Biochemist: The target is a MerR family transcriptional regulator from Lactobacillaceae: MMNIAQVSEKFDITKETLRYWERSGLLPTIPRNESGYRDYGEYELNWIFFIQAMRKAGVSIEALVEFVELYRLKTDTRAAQKQLLVEQRDKLEQQKREIEKTLNYLNYKLDNFENHVLNYEIEKLHYKIDKKDQ

The starting antibody Fv is: VH: EVQLVQSGAEVKKPGASVKVSCKASGYTFTDHAIHWVRQAPGQGLEWIGGIIPLFGLTIYRRKFQGRVTMTADTSTSTVYMELSSLRSEDTAVYYCAREQEDALRYWGQGTLVTVSS VL: DVQVTQSPSSLSASVGDRVTITCRSSQSFTDGDTYSYFSWYLHKPGKAPQLLIYETSKRASGVPDRFSGSGSGTDFTLTISSLQPEDFATYYCMQLGYRTNTFGQGTKVEIK

Backbone model:
């Protein structure tokens, strides 16, 4: 169990940001201890990790708020929750394919570097590799 | 020291839009929410909305939903509030304020927006 | 939306008087209570609002000892123990809530 100061240091997120995320709907409500202070268990820490991971992967902040809202509802929203995650997974798979295409192109350029880049630079820009060794 | 410096007064006609800036300094811009609060003549303080630049998360009071947009530019440490479809009742002094410890601790100097025909 | 009812809307008082202003929230948070923090502000015409009290009872830096805040649940109070000439102003409470923040309507403190 962690207090807000410990969570702030662990995740490098200010206490003010953590409170704002809770009030804005980006995090679920954090349980309080007997003294009324926020008490973060594994469940709450996993939410913070999940939010950071999804944002790093490019998932929109609005989608994440919607996911938290579905969790807060008292009705069974499991089908909607699953559909939202499926949509985010499909978006990430598309992004992965695009990154792989770019990576393949870069690898092609690297494999042909001496024949493609140096010849262009020598012929067109008068590149002076040997003069730099001076 | 924390400072919030707002853009100058604006005069607008009904139906136009206004965009007010709030330049922040003296702290890590992405770490704190900026709120917008207004006061119309003879009225109390009214919260409009807020933004936290980390991830650009905005919250708008329901009354303003659809007419207000808040943005943050991290390269200039500046928050903007744009209010569209202006009406005479939008005439007010608009303040930006930075949240700290669940309160609005630091305030800009205010920007008078006048909406008249 | 959360409603915050501030009373009185105005009062007249003399220097040295004890002044009490109250705010009542329609609910502690939108759906179930996490601790709700109230803050109190002083506002004079032509100036930006000034934070007096945060986290219900903590005085902001530079705020004199005569200002105190208290409360719990839905009921919150600002007390000025001995009113000074510079304290004639309009006072506002504010509640931070789930996806909304709400000011009370204000209490104008006037010289008697």
């Amino acid at each position: 169990m962690m207090n807000i100061a410990q969570v702030s240091e662990k995740f490098d997120i200010t206490k003010e940001t953590l409170r704002y995320w809770e009030r804005s709907g980006l995090l679920p409500t954090i349980p309080r201890n007997e003294s009324g202070y926020r008490d973060y268990g594994e469940y709450e820490l996993n939410w913070i990790f999940f939010i950071q991971a999804m944002r790093k992967a490019g998932v929109s902040i609005e989608a994440l708020v919607e996911f938290v809202e579905l969790y807060r509802l008292k009705t069974d929203t499991r089908a909607a929750q699953k559909q939202l995650l499926v949509e985010q997974r499909d978006k990430l798979e598309q992004q992965k394919r695009e990154i792989e295409k770019t990576l393949n192109y870069l690898n092609y350029k690297l494999d042909n570097f001496e024949n493609h880049v140096l010849n262009y630079e020598i012929e067109k820009l008068h590149y002076k590799i040997d003069k730099k060794d001076q | 020291e924390v400072q919030l410096v707002q853009s100058g007064a604006e005069v607008k006609k009904p139906g136009a839009s206004v965009k007010v800036s709030c330049k922040a300094s003296g702290y890590t811009f992405t770490d704190h929410a900026i709120h917008w609060v207004r006061q119309a003549p003879g009225q109390g303080l009214e919260w409009i909305g807020g933004i936290i630049p980390l991830f650009g998360l905005t919250i708008y009071r329901r009354k303003f939903q659809g007419r207000v947009t808040m943005t943050a530019d991290t390269s200039t440490s500046t928050v903007y509030m744009e209010l569209s479809s202006l009406r005479s009742e939008d005439t007010a002094v608009y303040y930006c304020a930075r949240e700290q410890e669940d309160a609005l601790r630091y305030w800009g100097q205010g920007t008078l927006v006048t909406v008249s025909s | 939306d959360v409603q915050v009812t501030q009373s009185p809307s105005s009062l007249s008082a003399s220097v040295g008087d004890r002044v009490t202003i109250t705010c009542r929230s329609s609910q502690s948070f939108t759906d179930g209570d996490t601790y709700s923090y109230f803050s109190w502000y002083l506002h004079k015409p032509g100036k930006a609002p000034q934070l007096l009290i945060y986290e219900t009872s903590k005085r902001a830096s530079g705020v004199p000892d005569r200002f105190s805040g208290s409360g719990s649940g839905t009921d919150f109070t600002l007390t000025i123990s001995s009113l000074q000439p510079e304290d004639f102003a309009t006072y506002y409470c504010m509640q931070l809530g789930y996806r909304t923040n709400t000011f009370g309507q204000g209490t104008k403190v006037e010289i008697k």

Structural biologist: All the structures and binding outcomes here are computed estimates, and none has been measured.

Biochemist: I number each chain sequentially, with H: for heavy, L: for light and no prefix for the target. L:R99→H is in CDR-L3, and the arginine's contacts are unknown because the starting design has no reliable docking. Is the mutation beneficial, detrimental or neutral?

Structural biologist: Detrimental, by prediction, so the start remains the reference. Histidine is shorter and mostly uncharged, but this variant's docking is also uncertain, so I can't tie the decline to a contact.

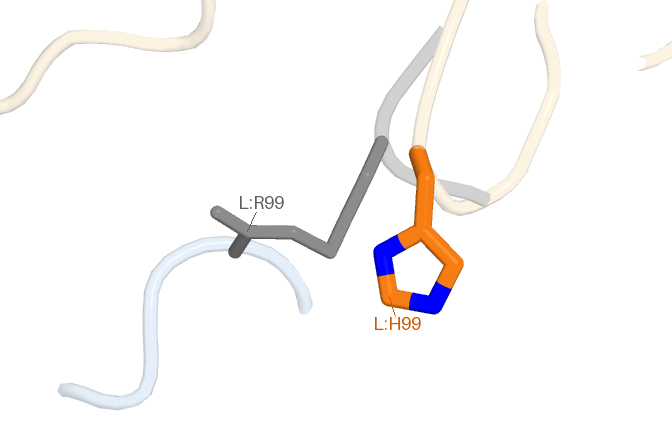
L:R99→H, with the old binder laid onto the new pose, the old side chain gray and the new one orange; target residues, blue in close-ups, are too distant to appear here. The close-ups each come from a single predicted structure, whose polar contacts are dashed; the text follows the consensus of the predictions, so the two can differ.

Biochemist: L:Y37→E replaces a CDR-L1 tyrosine whose partners are equally unclear. Does this variant hold on to the target more tightly?

Structural biologist: Seemingly not; its predicted grip stays similar, and we keep the tyrosine. Trading an aromatic ring for an acid leaves the binding position unresolved.

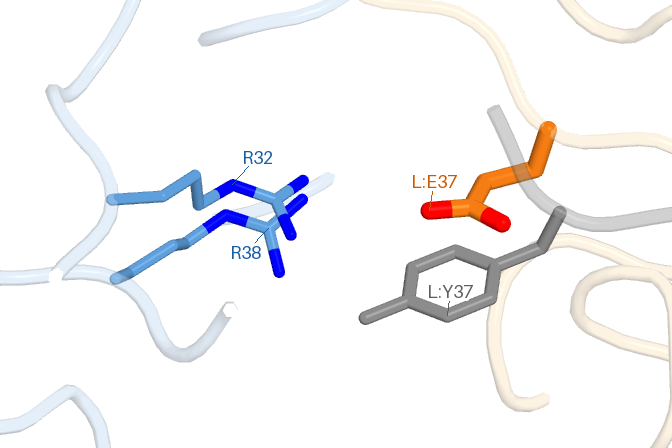
L:Y37→E with target residues R32 and R38.

Biochemist: Back in CDR-L3, L:Y98 has no assignable contacts either. How would L:Y98→Q change the interaction?

Structural biologist: It is predicted to weaken it, so the reference stands. Glutamine can still form hydrogen bonds but lacks the ring's broad surface. Without a dependable pose, I can't say whether that matters.

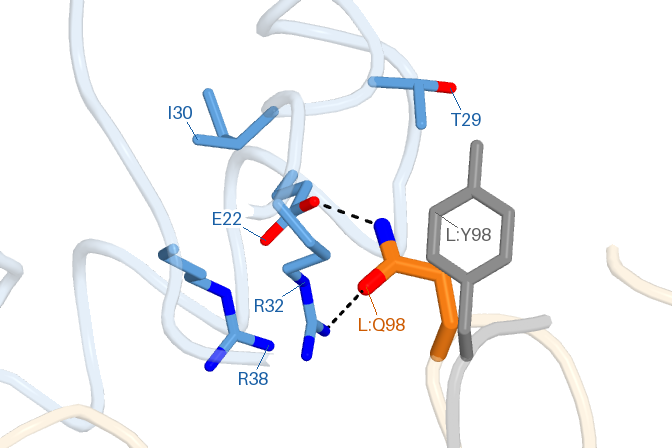
L:Y98→Q, with the old binder laid onto the new pose, beside target residues E22, T29, I30, R32 and R38.

Biochemist: H:E99 sits in CDR-H3, again with unknown partners. If we introduce H:E99→I, should we expect the binder to improve?

Structural biologist: No, expect a decline; the glutamate stays. A branched hydrocarbon replaces a negative charge, but the modelled complex is too uncertain to show why that costs anything.

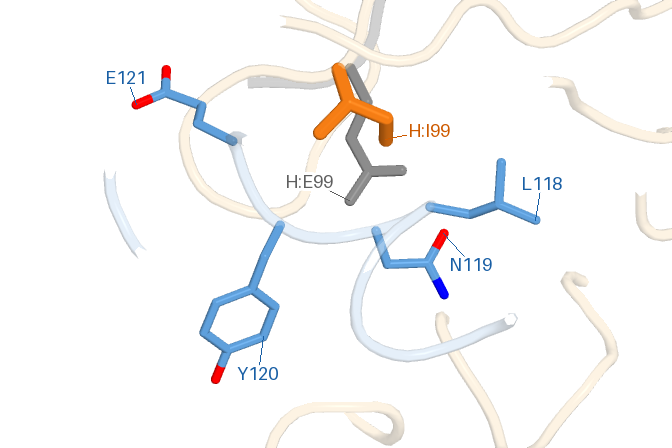
H:E99→I, with the old binder laid onto the new pose, beside target residues L118, N119, Y120 and E121.

Biochemist: L:Y98→D puts an acid in place of that same CDR-L3 tyrosine. Would you expect it to destabilise the complex?

Structural biologist: Yes, the modelled complex is likely destabilised, and the mutation is dropped. There are no trustworthy contacts to read, though both glutamine and aspartate fall short, suggesting that polarity alone isn't enough here.

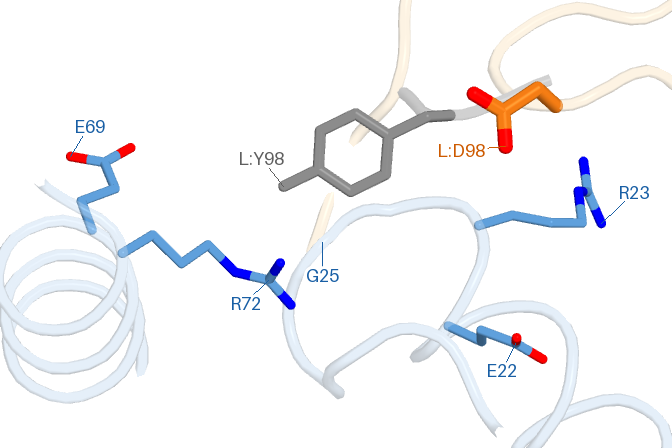
L:Y98→D with target residues E22, R23, G25, E69 and R72.

Biochemist: In CDR-H2, we can't place H:T58 against the target. Would H:T58→W hurt how the binder sticks?

Structural biologist: Yes, it's predicted to hurt, so threonine remains. Tryptophan's bulk might be awkward in this loop, but that is a guess while the docking is unsettled.

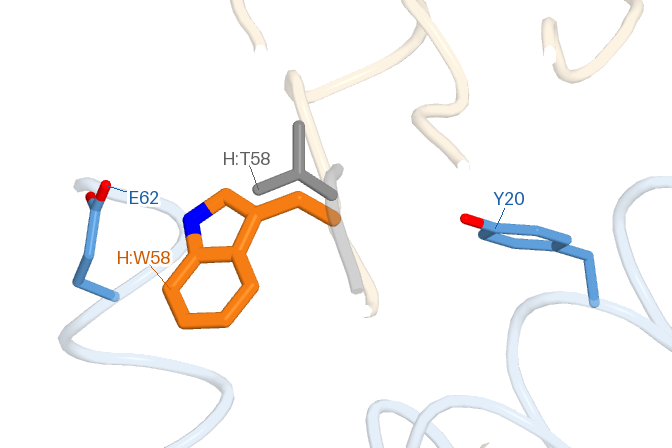
H:T58→W with target residues Y20 and E62.

Biochemist: H:D102→G removes a CDR-H3 acid with no established partner. Choose one label: beneficial, detrimental or neutral.

Structural biologist: Neutral, as computed, and the start is still the reference. Glycine gives up the charge and frees the backbone, yet no convincing pose emerges to explain the result.

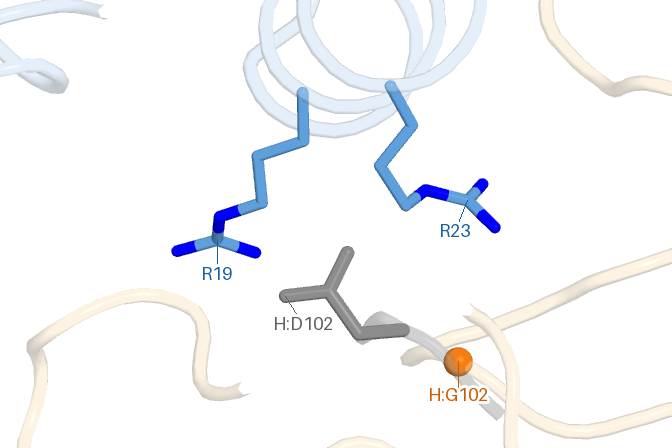
H:D102→G with target residues R19 and R23.

Biochemist: H:I52→L shifts the branch point of a CDR-H2 side chain whose contacts are undetermined. Does this variant hold on more tightly?

Structural biologist: Seemingly yes. It is predicted to bind better and becomes the reference. The complex now has a credible pose, with H:L52 resting against Y20 on a target helix. Leucine and isoleucine are similarly hydrophobic, so I infer that shape matters: branching farther from the backbone may fit the ring better.

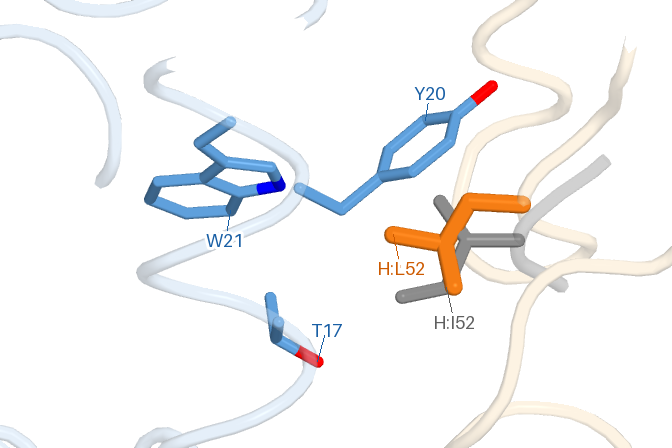
H:I52→L with target residues T17, Y20 and W21.

Biochemist: In this reference, L:Y98 lies against G25 and R72 and hydrogen-bonds to R72. How would L:Y98→K change the interaction?

Structural biologist: It likely wouldn't change predicted binding, so we keep tyrosine. The lysine hydrogen-bonds to T29 in a target loop instead, which may offset the lost contacts. Its reach could explain why it is tolerated when the shorter glutamine and aspartate are not, though those variants lack H:L52.

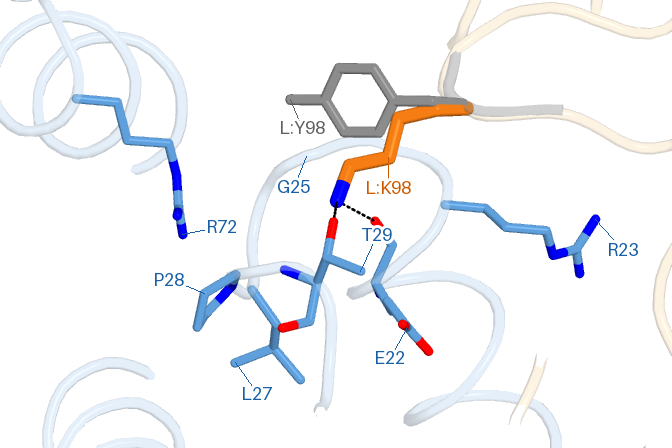
L:Y98→K with nearby target residues including G25, T29 and R72.

Biochemist: H:D102 now forms a salt bridge with R23. If we introduce H:D102→E, should we expect an improvement?

Structural biologist: Yes, improvement is expected, and it joins H:L52 in the reference. H:E102 keeps the bridge to R23, adds one to R38 and leans against R19. Elsewhere, L:D33 comes into contact with R32. The extra methylene probably carries the charge farther into this arginine cluster. Aspartate may be too short to contribute much, which would fit the neutral glycine result, although that comparison lacks a reliable pose.

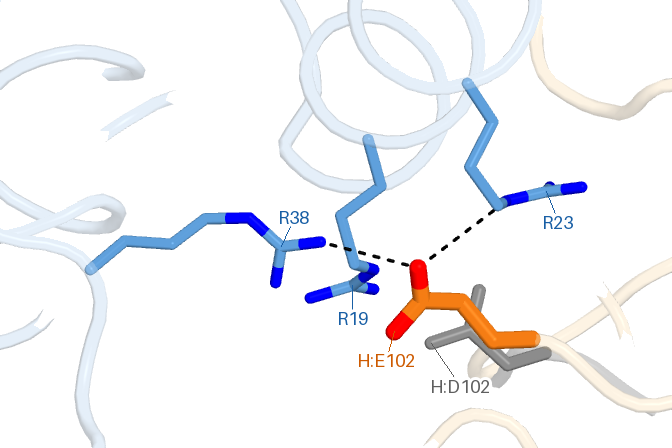
H:D102→E with target residues R19, R23 and R38.

Biochemist: H:T58 only grazes Y20. Would you expect H:T58→K to destabilise the complex?

Structural biologist: No, predicted stability stays about the same, and the reference is unchanged. Lysine just brushes Y20 and E62, without forming a salt bridge. L:Y35 takes over from L:D33 against R32, and L:Y37 loses a hydrogen bond to R38. This position seems peripheral, although the tryptophan result suggests it can't accept everything.

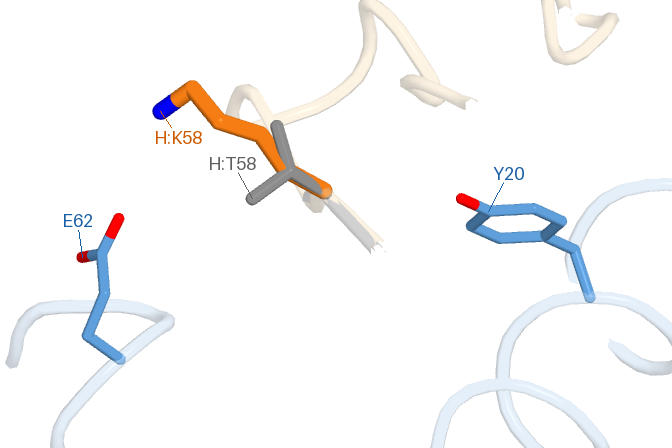
H:T58→K with target residues Y20 and E62.

Biochemist: L:R99 makes a backbone-to-backbone hydrogen bond with R23. Its side chain sits against S24 and hydrogen-bonds to that residue's backbone. Would L:R99→V hurt how the binder sticks?

Structural biologist: Yes, it's predicted to hurt, so arginine stays. Valine preserves the backbone bond and still touches S24, but its side chain can't donate a hydrogen bond. H:E102 also trades R38 for R19 as a salt-bridge partner, L:D33 and L:Y37 lose their contacts with R32, and H:F55 gains one with L26. Since histidine also fares worse, this position probably needs a long hydrogen-bond donor.

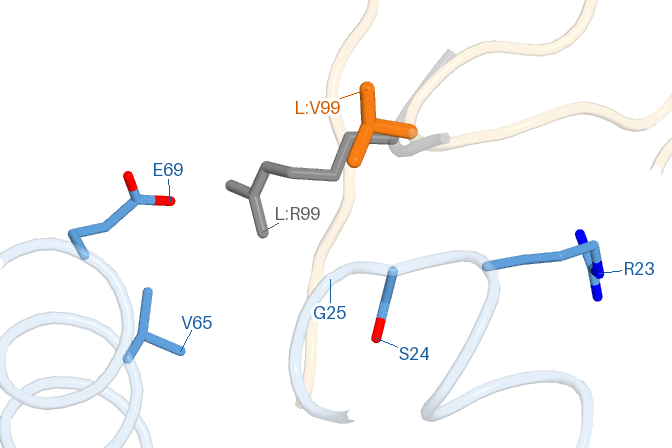
L:R99→V with target residues R23, S24, G25, V65 and E69.

Biochemist: In CDR-H2, H:L57 nestles among Y20, S24, L26 and I61, with its backbone hydrogen-bonded to Y20. Is H:L57→W beneficial, detrimental or neutral?

Structural biologist: Detrimental, and the predicted loss is large, so we keep leucine. The variant can no longer be placed reliably on the target. Leucine apparently fills a snug, largely hydrophobic hollow, and tryptophan's double ring is probably too big for it.

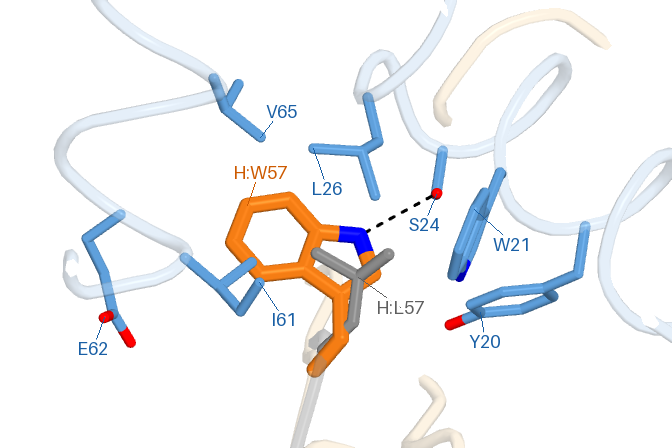
H:L57→W with nearby target residues including Y20, S24, L26 and I61.

Biochemist: In the same loop, H:F55 presses against W21, R55 and I61. Does the H:F55→D variant hold on more tightly?

Structural biologist: Seemingly yes, by a wide margin in the predictions, and it becomes the reference. H:D55 hydrogen-bonds to W21 and still touches I61. In the light chain, L:D33 leaves R32 and forms a hydrogen bond through its backbone to T29, while L:Y35 settles against T29 and R32.

The indole NH of W21 is a donor, so a small acceptor may suit this spot better than another ring. The target's nearby R55 might also favor a negative charge, though no salt bridge to it appears. Some of the gain could come from the light chain's adjustment.

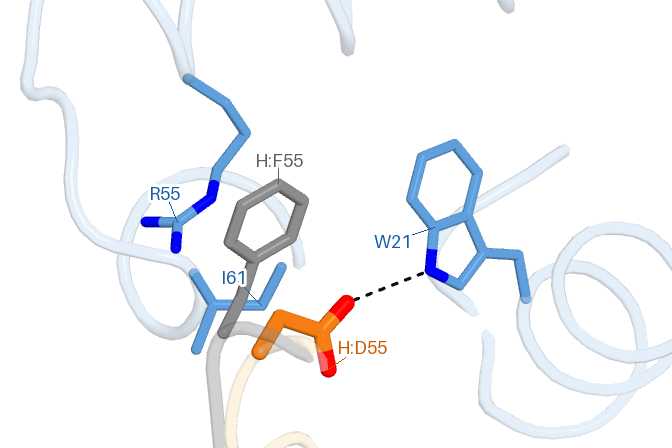
H:F55→D with target residues W21, R55 and I61.

Biochemist: L:T34, in CDR-L1, makes only glancing contact with T29 and R72. How would L:T34→H change the interaction?

Structural biologist: No real change is predicted, so threonine remains. Histidine does hydrogen-bond to T29, but at the edge of an interface such a bond may do little more than replace one with water.

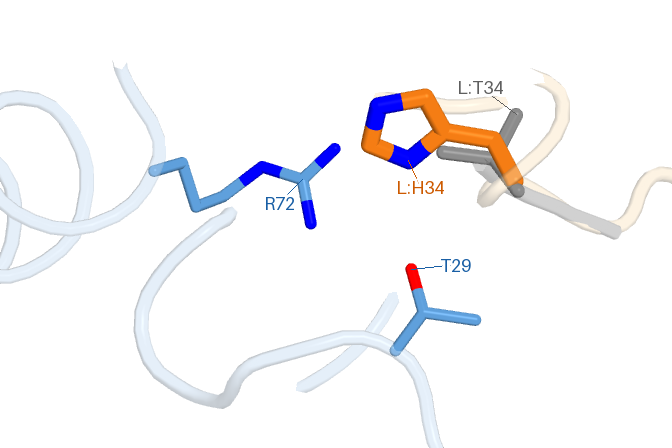
L:T34→H with target residues T29 and R72.

Biochemist: Which design comes out best overall?

Structural biologist: The one combining H:I52→L, H:D102→E and H:F55→D, with the light chain unchanged. Its predicted binding is far better than the start's, and its interface is modelled with moderate confidence. Its sequence is: VH: EVQLVQSGAEVKKPGASVKVSCKASGYTFTDHAIHWVRQAPGQGLEWIGGILPLDGLTIYRRKFQGRVTMTADTSTSTVYMELSSLRSEDTAVYYCAREQEEALRYWGQGTLVTVSS VL: DVQVTQSPSSLSASVGDRVTITCRSSQSFTDGDTYSYFSWYLHKPGKAPQLLIYETSKRASGVPDRFSGSGSGTDFTLTISSLQPEDFATYYCMQLGYRTNTFGQGTKVEIK

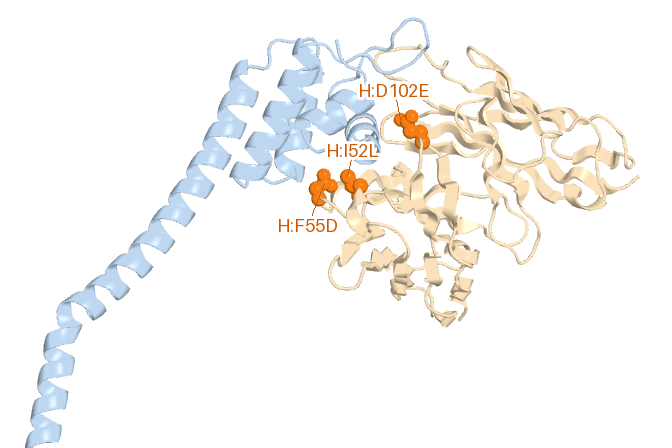
The whole final complex, with the target pale blue, the binder pale orange and the side chains that differ from the start as orange spheres.

Biochemist: So what does this target want from a binder?

Structural biologist: The predictions favor well-fitted aliphatic side chains around Y20, which meets H:A33, H:L52, H:L57 and H:I59. Leucine is preferred to isoleucine at H:52, and strongly preferred to tryptophan at H:57. Beside that patch, H:55 does much better with a small, acidic hydrogen-bond acceptor for W21 than with phenylalanine.

They also favor acids in CDR-H3 facing the target's arginines. Glutamate at H:102 reaches both R23 and R38. H:E99 bridges to R23 in the final model, which may be why isoleucine is a poor substitute, even though the glutamate lies near the like-charged E16.

On the light chain, they favor arginine at L:99 to reach the backbone of S24. Tyrosine suits L:98, where it ends up against G25 and R72 and hydrogen-bonded to E69, and lysine is tolerated there.

The changes to avoid, going by the predictions, are tryptophan at H:57 or H:58, isoleucine at H:99, glutamine or aspartate at L:98, and histidine or valine at L:99. Polar replacements at the margins, such as lysine at H:58 or histidine at L:34, are expected to add little.